# Side-chain substitutions in a minibinder against a Methanobrevibacter DUF4325 protein

The target is a DUF4325 domain-containing protein from Methanobrevibacter, possibly a single domain of it: MKTIIIKDLINHSLESNFAAYELFDVINQCPEEDIIIDFTDVTFISRSFAQAYFSKKIKCGKNINEINLSGEAKDFFNTIRRNFE

The starting design is a minibinder of 93 residues: NIILDNLRIEAEKKAEAILDEGEALLLAADPNDKPGKRHILFIYLMKIDDLLDAFYNDLKAAGATPAQIEEKYDQVEEKVFPREDKLQAIVDQ

Here is the predicted structure of the unmutated complex.
Amino acid sequence: MKTIIIKDLINHSLESNFAAYELFDVINQCPEEDIIIDFTDVTFISRSFAQAYFSKKIKCGKNINEINLSGEAKDFFNTIRRNFE
Amino acid sequence: NIILDNLRIEAEKKAEAILDEGEALLLAADPNDKPGKRHILFIYLMKIDDLLDAFYNDLKAAGATPAQIEEKYDQVEEKVFPREDKLQAIVDQ
């Protein structure tokens, strides 16, 4: 099991699909099949990031779980998630 | 930059074709088949992301700076997101 603290890898504000590409480059290089993405202190997620994230997640095949996302960012992220289920 | 502008124009044309196809399928679908309409939207959103991922790689291969990549992406997304919203609205009807 590998935990990625996305704020430390990227930023507290996830503003572009490029951040999602960078994140999944890291995920795909991990030998672990169980990945936790820790959204602690993330305050903003753009539509560009969310759509790229979920598209990449579907293709990845690993067991990825998101934790510690809250507030408006969580609500928006979940709104986008529904289109990729 | 002519090369980057041509890449942007081609990405927009490909996106328009994808979105036109998705829209036609959604409009032809049984309005009461919500799972079927949602599945069409899912497929076409995935196609758009594949296009955008390829566009990102093309911009990098052409030597675009991070600022140029951001600019060209914003331009494509300004045209694409309203069209995706239209498809979502057809699904939700």

The site on the target is mostly helical. It offers the aromatic rings of F18 and Y21, a hydrophobic patch at I58 and F84, positive charges at R47, K56 and K59, and polar groups such as N17, S48, Q51 and S55. The binder meets it with two helices. Helix 2 runs from the target's hydrophobic patch past K59 and K56 to Y21, while helix 3 runs from the target's F18 and N17 toward R47 and N83.

All structures and changes in binding described here come from computation, with none measured in an experiment. Each candidate is made from the current lead, the best design up to that point, and is compared with it.

1. D53E, in binder helix 2, is predicted to improve binding. The aspartate already rests against target Y21 and forms a salt bridge with target K56. Glutamate keeps both interactions, lies more closely along K56 and adds a backbone-mediated hydrogen bond with Y21. Its extra methylene probably lets the same charge reach its partner while covering more surface. This candidate becomes the current lead.

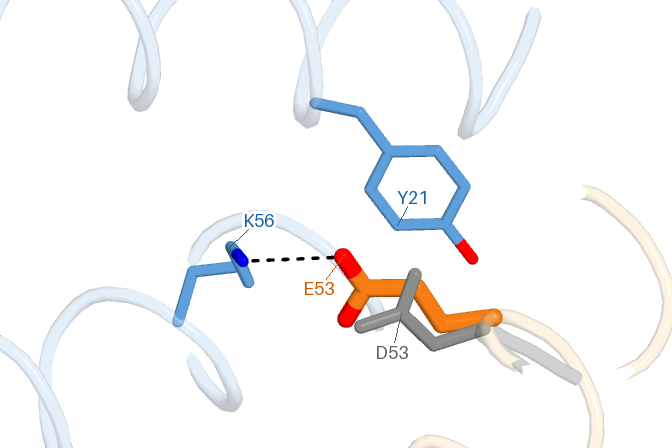
D53E is shown with the old side chain in gray, the new one in orange, and target residues Y21 and K56 in blue. The close-ups each come from a single predicted structure, whose polar contacts are dashed; a bond that most other predictions lack is treated as absent in the text.

2. L52E in helix 2 and F81N in helix 3 are together expected to hurt binding badly. Position 52 stays peripheral, with the glutamate only grazing target N17 and Y21. At 81, the phenylalanine ring leans on target R47, whereas asparagine finds no lasting contact. Binder E77 also loses its hydrogen bond to target S48, and a new one from binder D49 to target Q51 does not make up the difference. The contacts point toward position 81, but the two substitutions cannot be separated here, and neither is kept.

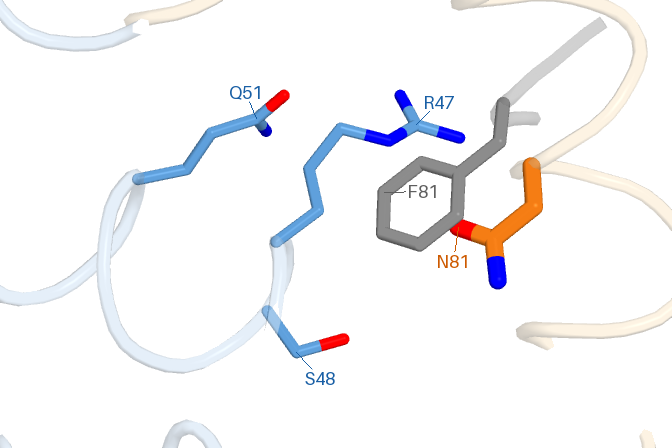
F81N is shown with target residues R47, S48 and Q51.

3. F81D on its own is predicted to impair binding severely. An acid might seem a natural partner for target R47, but the short aspartate hardly reaches it and forms no salt bridge in place of the ring's contact. It also adds negative charge to a helix face that already carries binder E77, E84 and D85, which may be unfavorable. The current lead keeps F81.

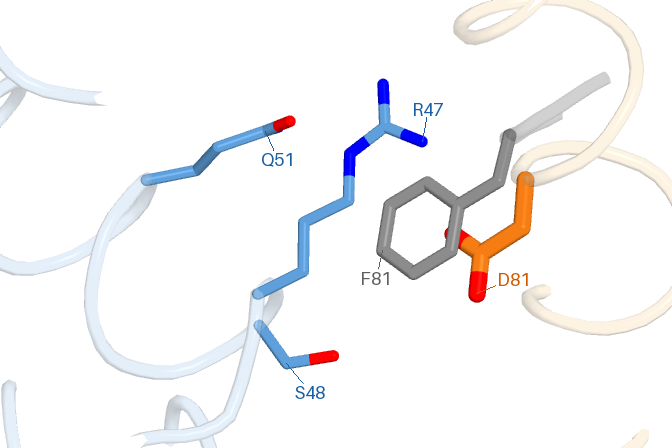
F81D is shown beside target R47, S48 and Q51.

4. With M46Y, in helix 2, the substitution is expected to hurt a great deal. Methionine nestles among target S55, I58, K59 and F84. Tyrosine holds on to S55 and K59 but loses the hydrophobic partners I58 and F84, and a hydrogen bond gained between binder D49 and target Q51 does not compensate. A flexible, nonpolar chain seems to fit this patch in a way that a rigid ring with a hydroxyl cannot. M46 stays.

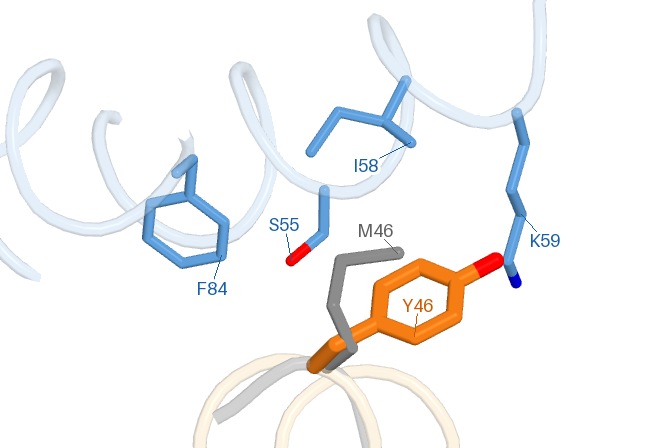
M46Y appears among target residues S55, I58, K59 and F84.

5. F81W leaves predicted binding about the same. Tryptophan preserves the contact with target R47 and extends to target S48. Aromatic rings often lie well against arginine, so the indole plausibly does the same job as the phenyl ring, with no evident return on its extra surface. The current lead is unchanged.

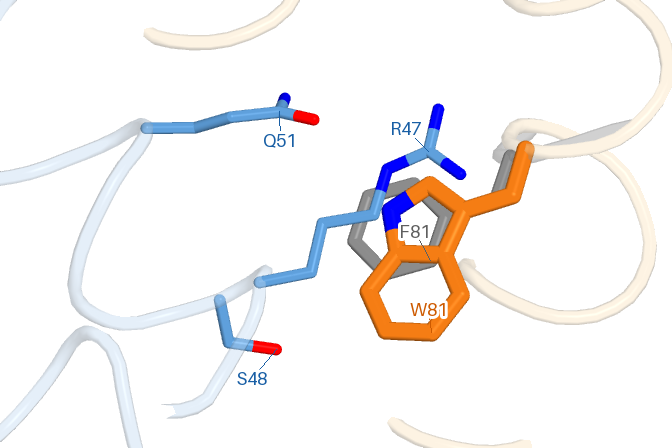
F81W is drawn with target R47, S48 and Q51.

6. D49Q, in helix 2, is expected to help. Aspartate sits against target Q51 and S55. Glutamine retains these, reaches target F84 and forms a hydrogen bond with the backbone of target A52, while binder F42 gains contact with target E85. The likely advantage is a longer, neutral side chain whose amide can donate a hydrogen bond to a backbone carbonyl, as a charged carboxylate cannot. D49Q joins D53E in the current lead.

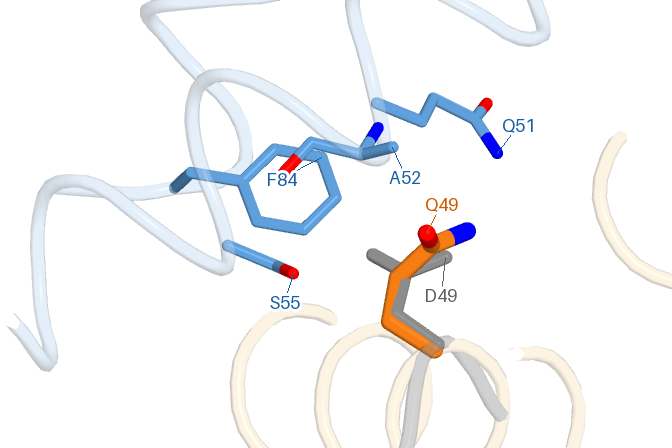
D49Q is shown with target residues Q51, A52, S55 and F84.

7. E77L, in helix 3, is expected neither to help nor to hurt. The glutamate's hydrogen bond to target S48 gives way to a glancing contact from leucine, and binder F42 loses touch with target E85. That hydrogen bond may be worth little, as is common when water can satisfy the same groups. E77 is retained.

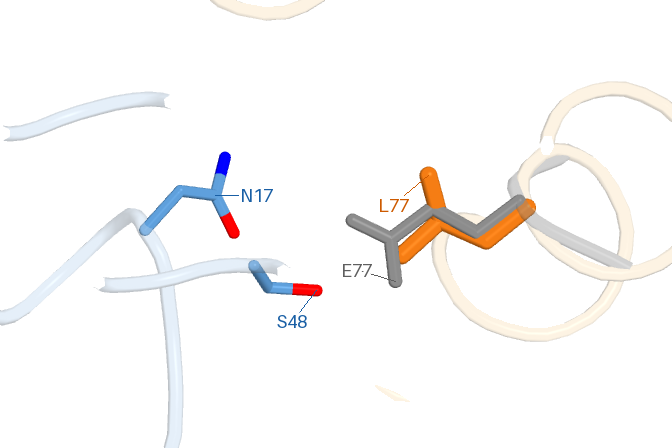
E77L appears next to target N17 and S48.

8. Combining I69F and E70V in helix 3 makes no appreciable difference to predicted binding. Binder I69 lies against target F18 and binder E70 brushes it, while neither replacement stays in contact with the target. The hydrogen bond from binder Y73 to target Y21 also disappears. The contacts do not explain why these losses cost so little. The pair is not carried forward.

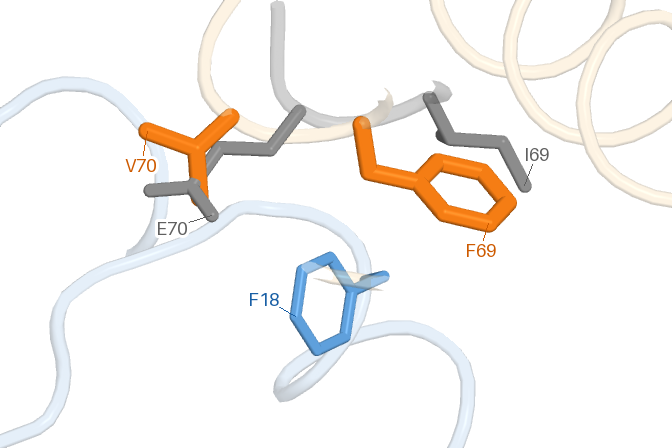
I69F and E70V are shown with target F18.

9. For F42R, in helix 2, binding is predicted to stay roughly level. Phenylalanine covers target I58, F84 and E85, whereas arginine keeps only F84 and forms no salt bridge with E85. Its long aliphatic stem may stand in for part of the ring. Position 42 thus looks more forgiving than position 46, although both face the same patch. The current lead keeps F42.

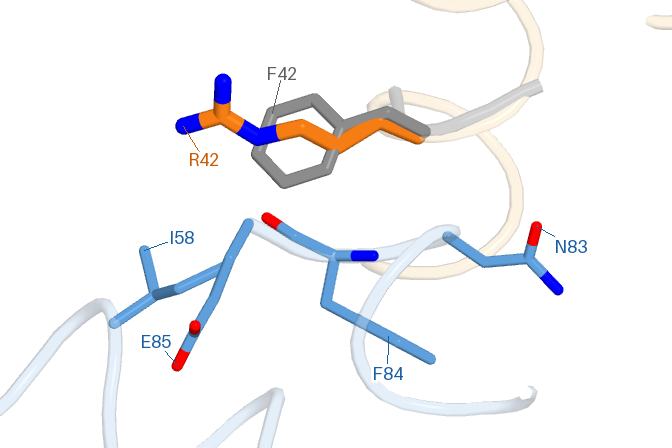
F42R is drawn with target residues I58, N83, F84 and E85.

10. E84D, in helix 3, is predicted to impair binding. Binder E84 forms a salt bridge with target R47 and a hydrogen bond with target Q51, and aspartate makes only faint contact with either. Since the charge is the same, lost reach is the likely cause. As at position 53, the predictions prefer the longer acid, and E84 stays.

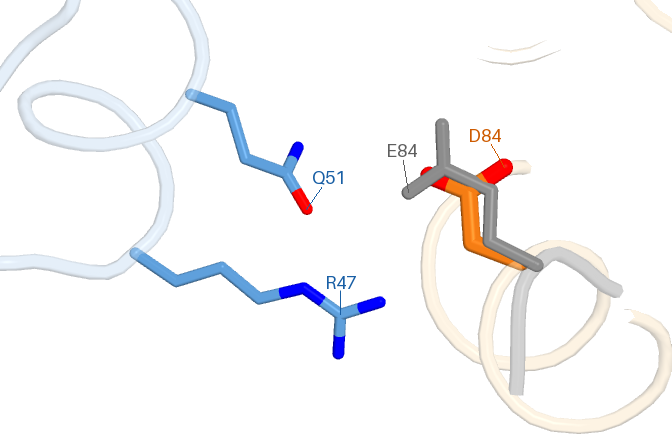
E84D is shown beside target R47 and Q51.

11. E70K and Y73Q, made together in helix 3, are predicted to improve binding. Where glutamate only skims target F18, lysine lies along target E15, S16 and F18. Glutamine at 73 keeps the tyrosine's hydrogen bond and close contact with target N17 but gives up F18 and Y21, and binder E77 settles closer to target S48. Reversing the charge near the acidic E15 may be useful, and so may reducing the bulk at 73, but neither substitution can be credited alone. Both enter the current lead.

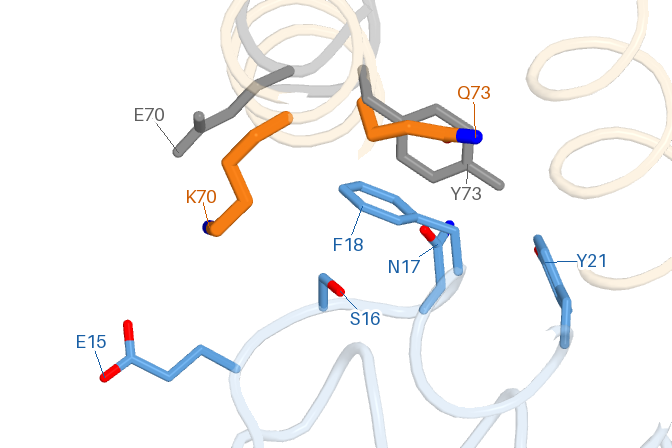
E70K and Y73Q appear with target residues E15, S16, N17, F18 and Y21.

12. L25A, in helix 1, is expected to have essentially no effect on binding. Neither leucine nor alanine makes sustained contact with the target, which fits a position outside the two interface helices. This outcome says little about the stability of the binder's own fold. L25 is kept.

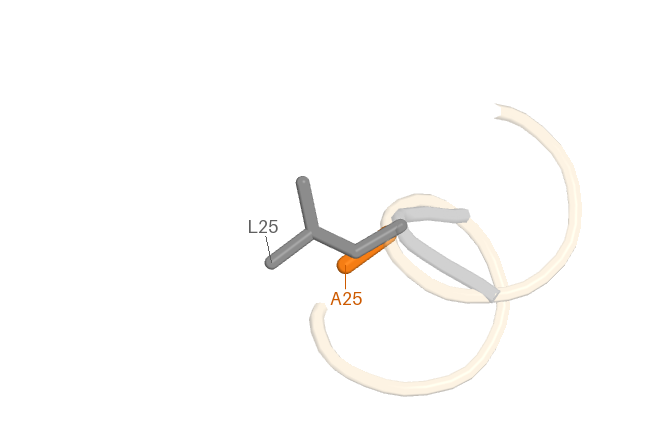
L25A is shown with no target residue near enough to be drawn.

13. The candidate carrying D85Y, in helix 3, is predicted to bind about as well as the current lead. Aspartate's salt bridge with target R47 is exchanged for a tyrosine resting against the same arginine, and binder F81 picks up contact with target S48. One kind of interaction may offset the other, particularly with binder E84 still there to pair with R47. The substitution is not adopted.

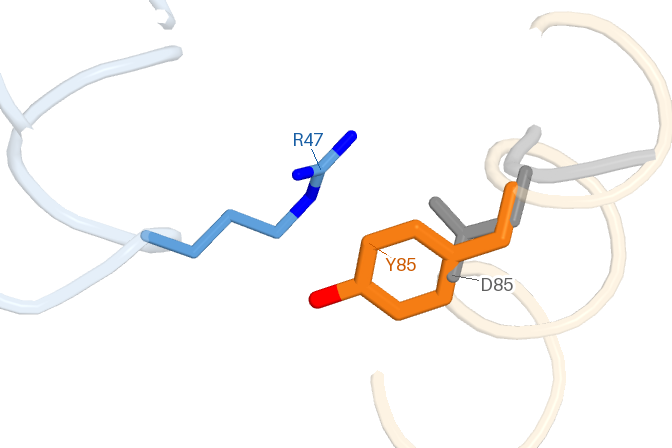
D85Y is drawn next to target R47.

14. K70R brings no real change in predicted binding. Arginine forms a salt bridge with target E15 and stays against target F18, but lacks the lysine's contact with target S16. Either long, basic side chain appears to serve here, and a new salt bridge in a model need not mean a net gain. K70 remains.

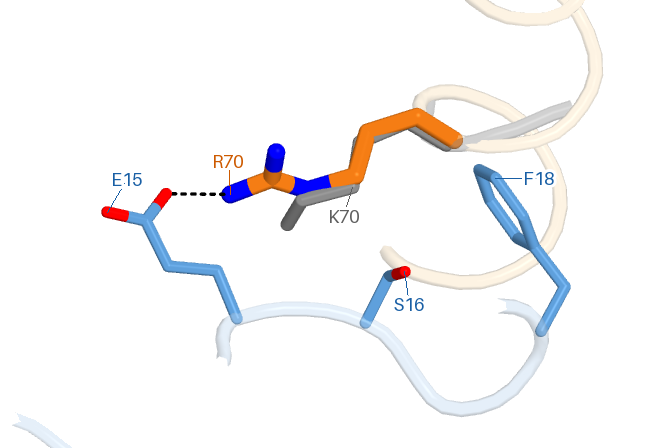
K70R is shown with target E15, S16 and F18.

15. R38K and L52M, both in helix 2, are expected to leave binding much as it is. Binder R38 donates a hydrogen bond to the backbone of target R82, while lysine has no persistent partner. Methionine at 52, like leucine, only just reaches target N17 and Y21. Unless the two effects cancel, the arginine's hydrogen bond contributes little. Neither substitution is kept.

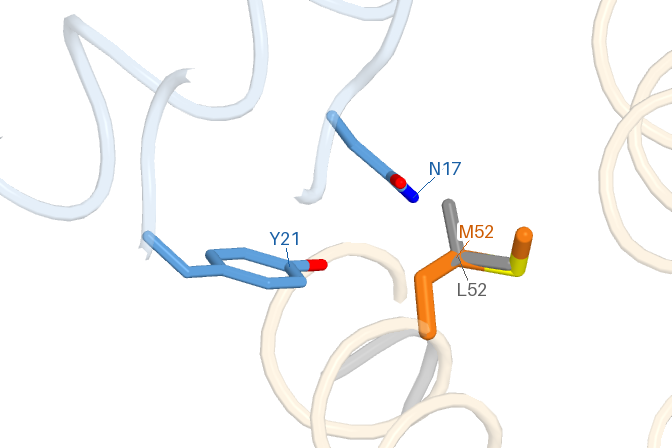
L52M appears beside target N17 and Y21.

16. F81A is predicted neither to improve nor to impair binding. Alanine still sits against target R47 and shows a backbone hydrogen bond to it, as phenylalanine does in the starting design, while binder K70 loses contact with target S16. The ring is therefore dispensable in these models. Because alanine, phenylalanine and tryptophan fare alike, the penalty for aspartate, and possibly asparagine, more likely comes from placing a short polar group here than from losing bulk. The current lead is unchanged.

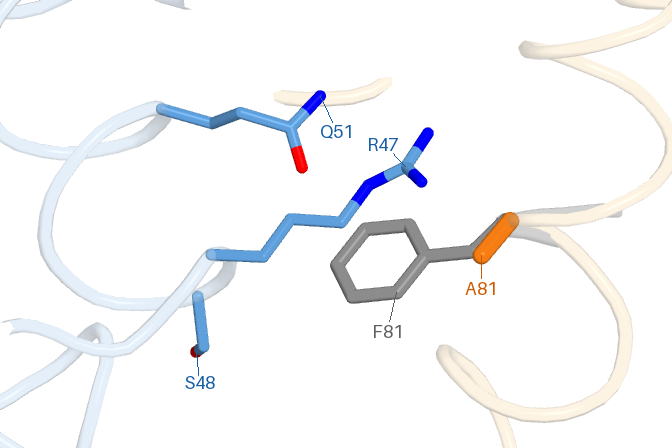
F81A is shown with target residues R47, S48 and Q51.

17. With L52H, expected binding is about the same. Histidine, like leucine, stays at the fringe of target N17 and Y21. Together with the methionine candidate, this suggests that position 52 accepts varied side chains, though glutamate remains uncertain because it appears only alongside F81N. L52 is retained.

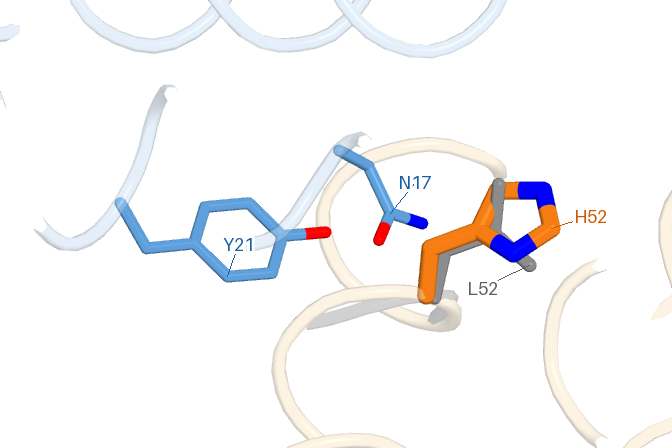
L52H is drawn with target N17 and Y21.

The best design overall is candidate 11, which carries D49Q, D53E, E70K and Y73Q. It is predicted to bind far better than the starting design, and its interface is modelled with confidence.

Its sequence is: NIILDNLRIEAEKKAEAILDEGEALLLAADPNDKPGKRHILFIYLMKIQDLLEAFYNDLKAAGATPAQIKEKQDQVEEKVFPREDKLQAIVDQ

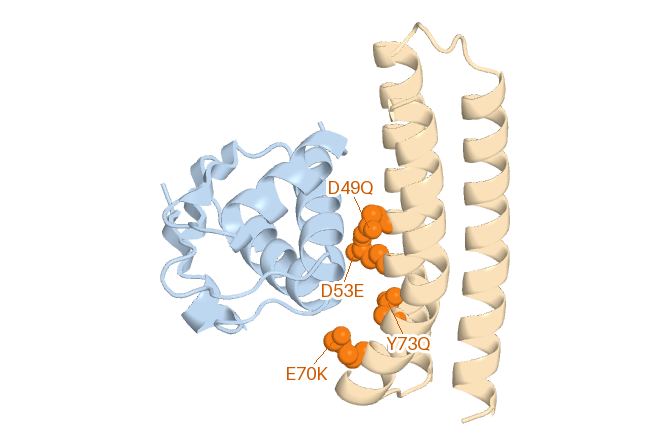
The whole final complex is shown with the target in pale blue, the binder in pale orange, and the side chains that differ from the start as orange spheres.

Along binder helix 2, the predictions favor a flexible hydrophobic side chain at 46, where methionine fits against target I58 and F84. They also favor glutamine at 49, which reaches the backbone of target A52, and glutamate at 53, which spans target Y21 and K56. Binder D50 pairs with target K59 and binder L45 meets target N83 and F84, though no candidate tests either.

Along helix 3, they favor glutamate at 84 to reach target R47 and Q51, with a nonpolar or aromatic residue, small or large, at 81. Near target E15 to F18, the preferred combination is lysine or arginine at 70 with glutamine at 73. Binder positions 38, 42, 52, 69, 77 and 85 each tolerate at least one replacement without a predicted gain.

The choices to avoid, according to these predictions, are tyrosine at 46, aspartate at 81 or 84, and the pairing of glutamate at 52 with asparagine at 81. Across the site, the models prefer polar side chains long enough to reach their partners, and the target's positive charges are not in themselves a reason to place an acid nearby.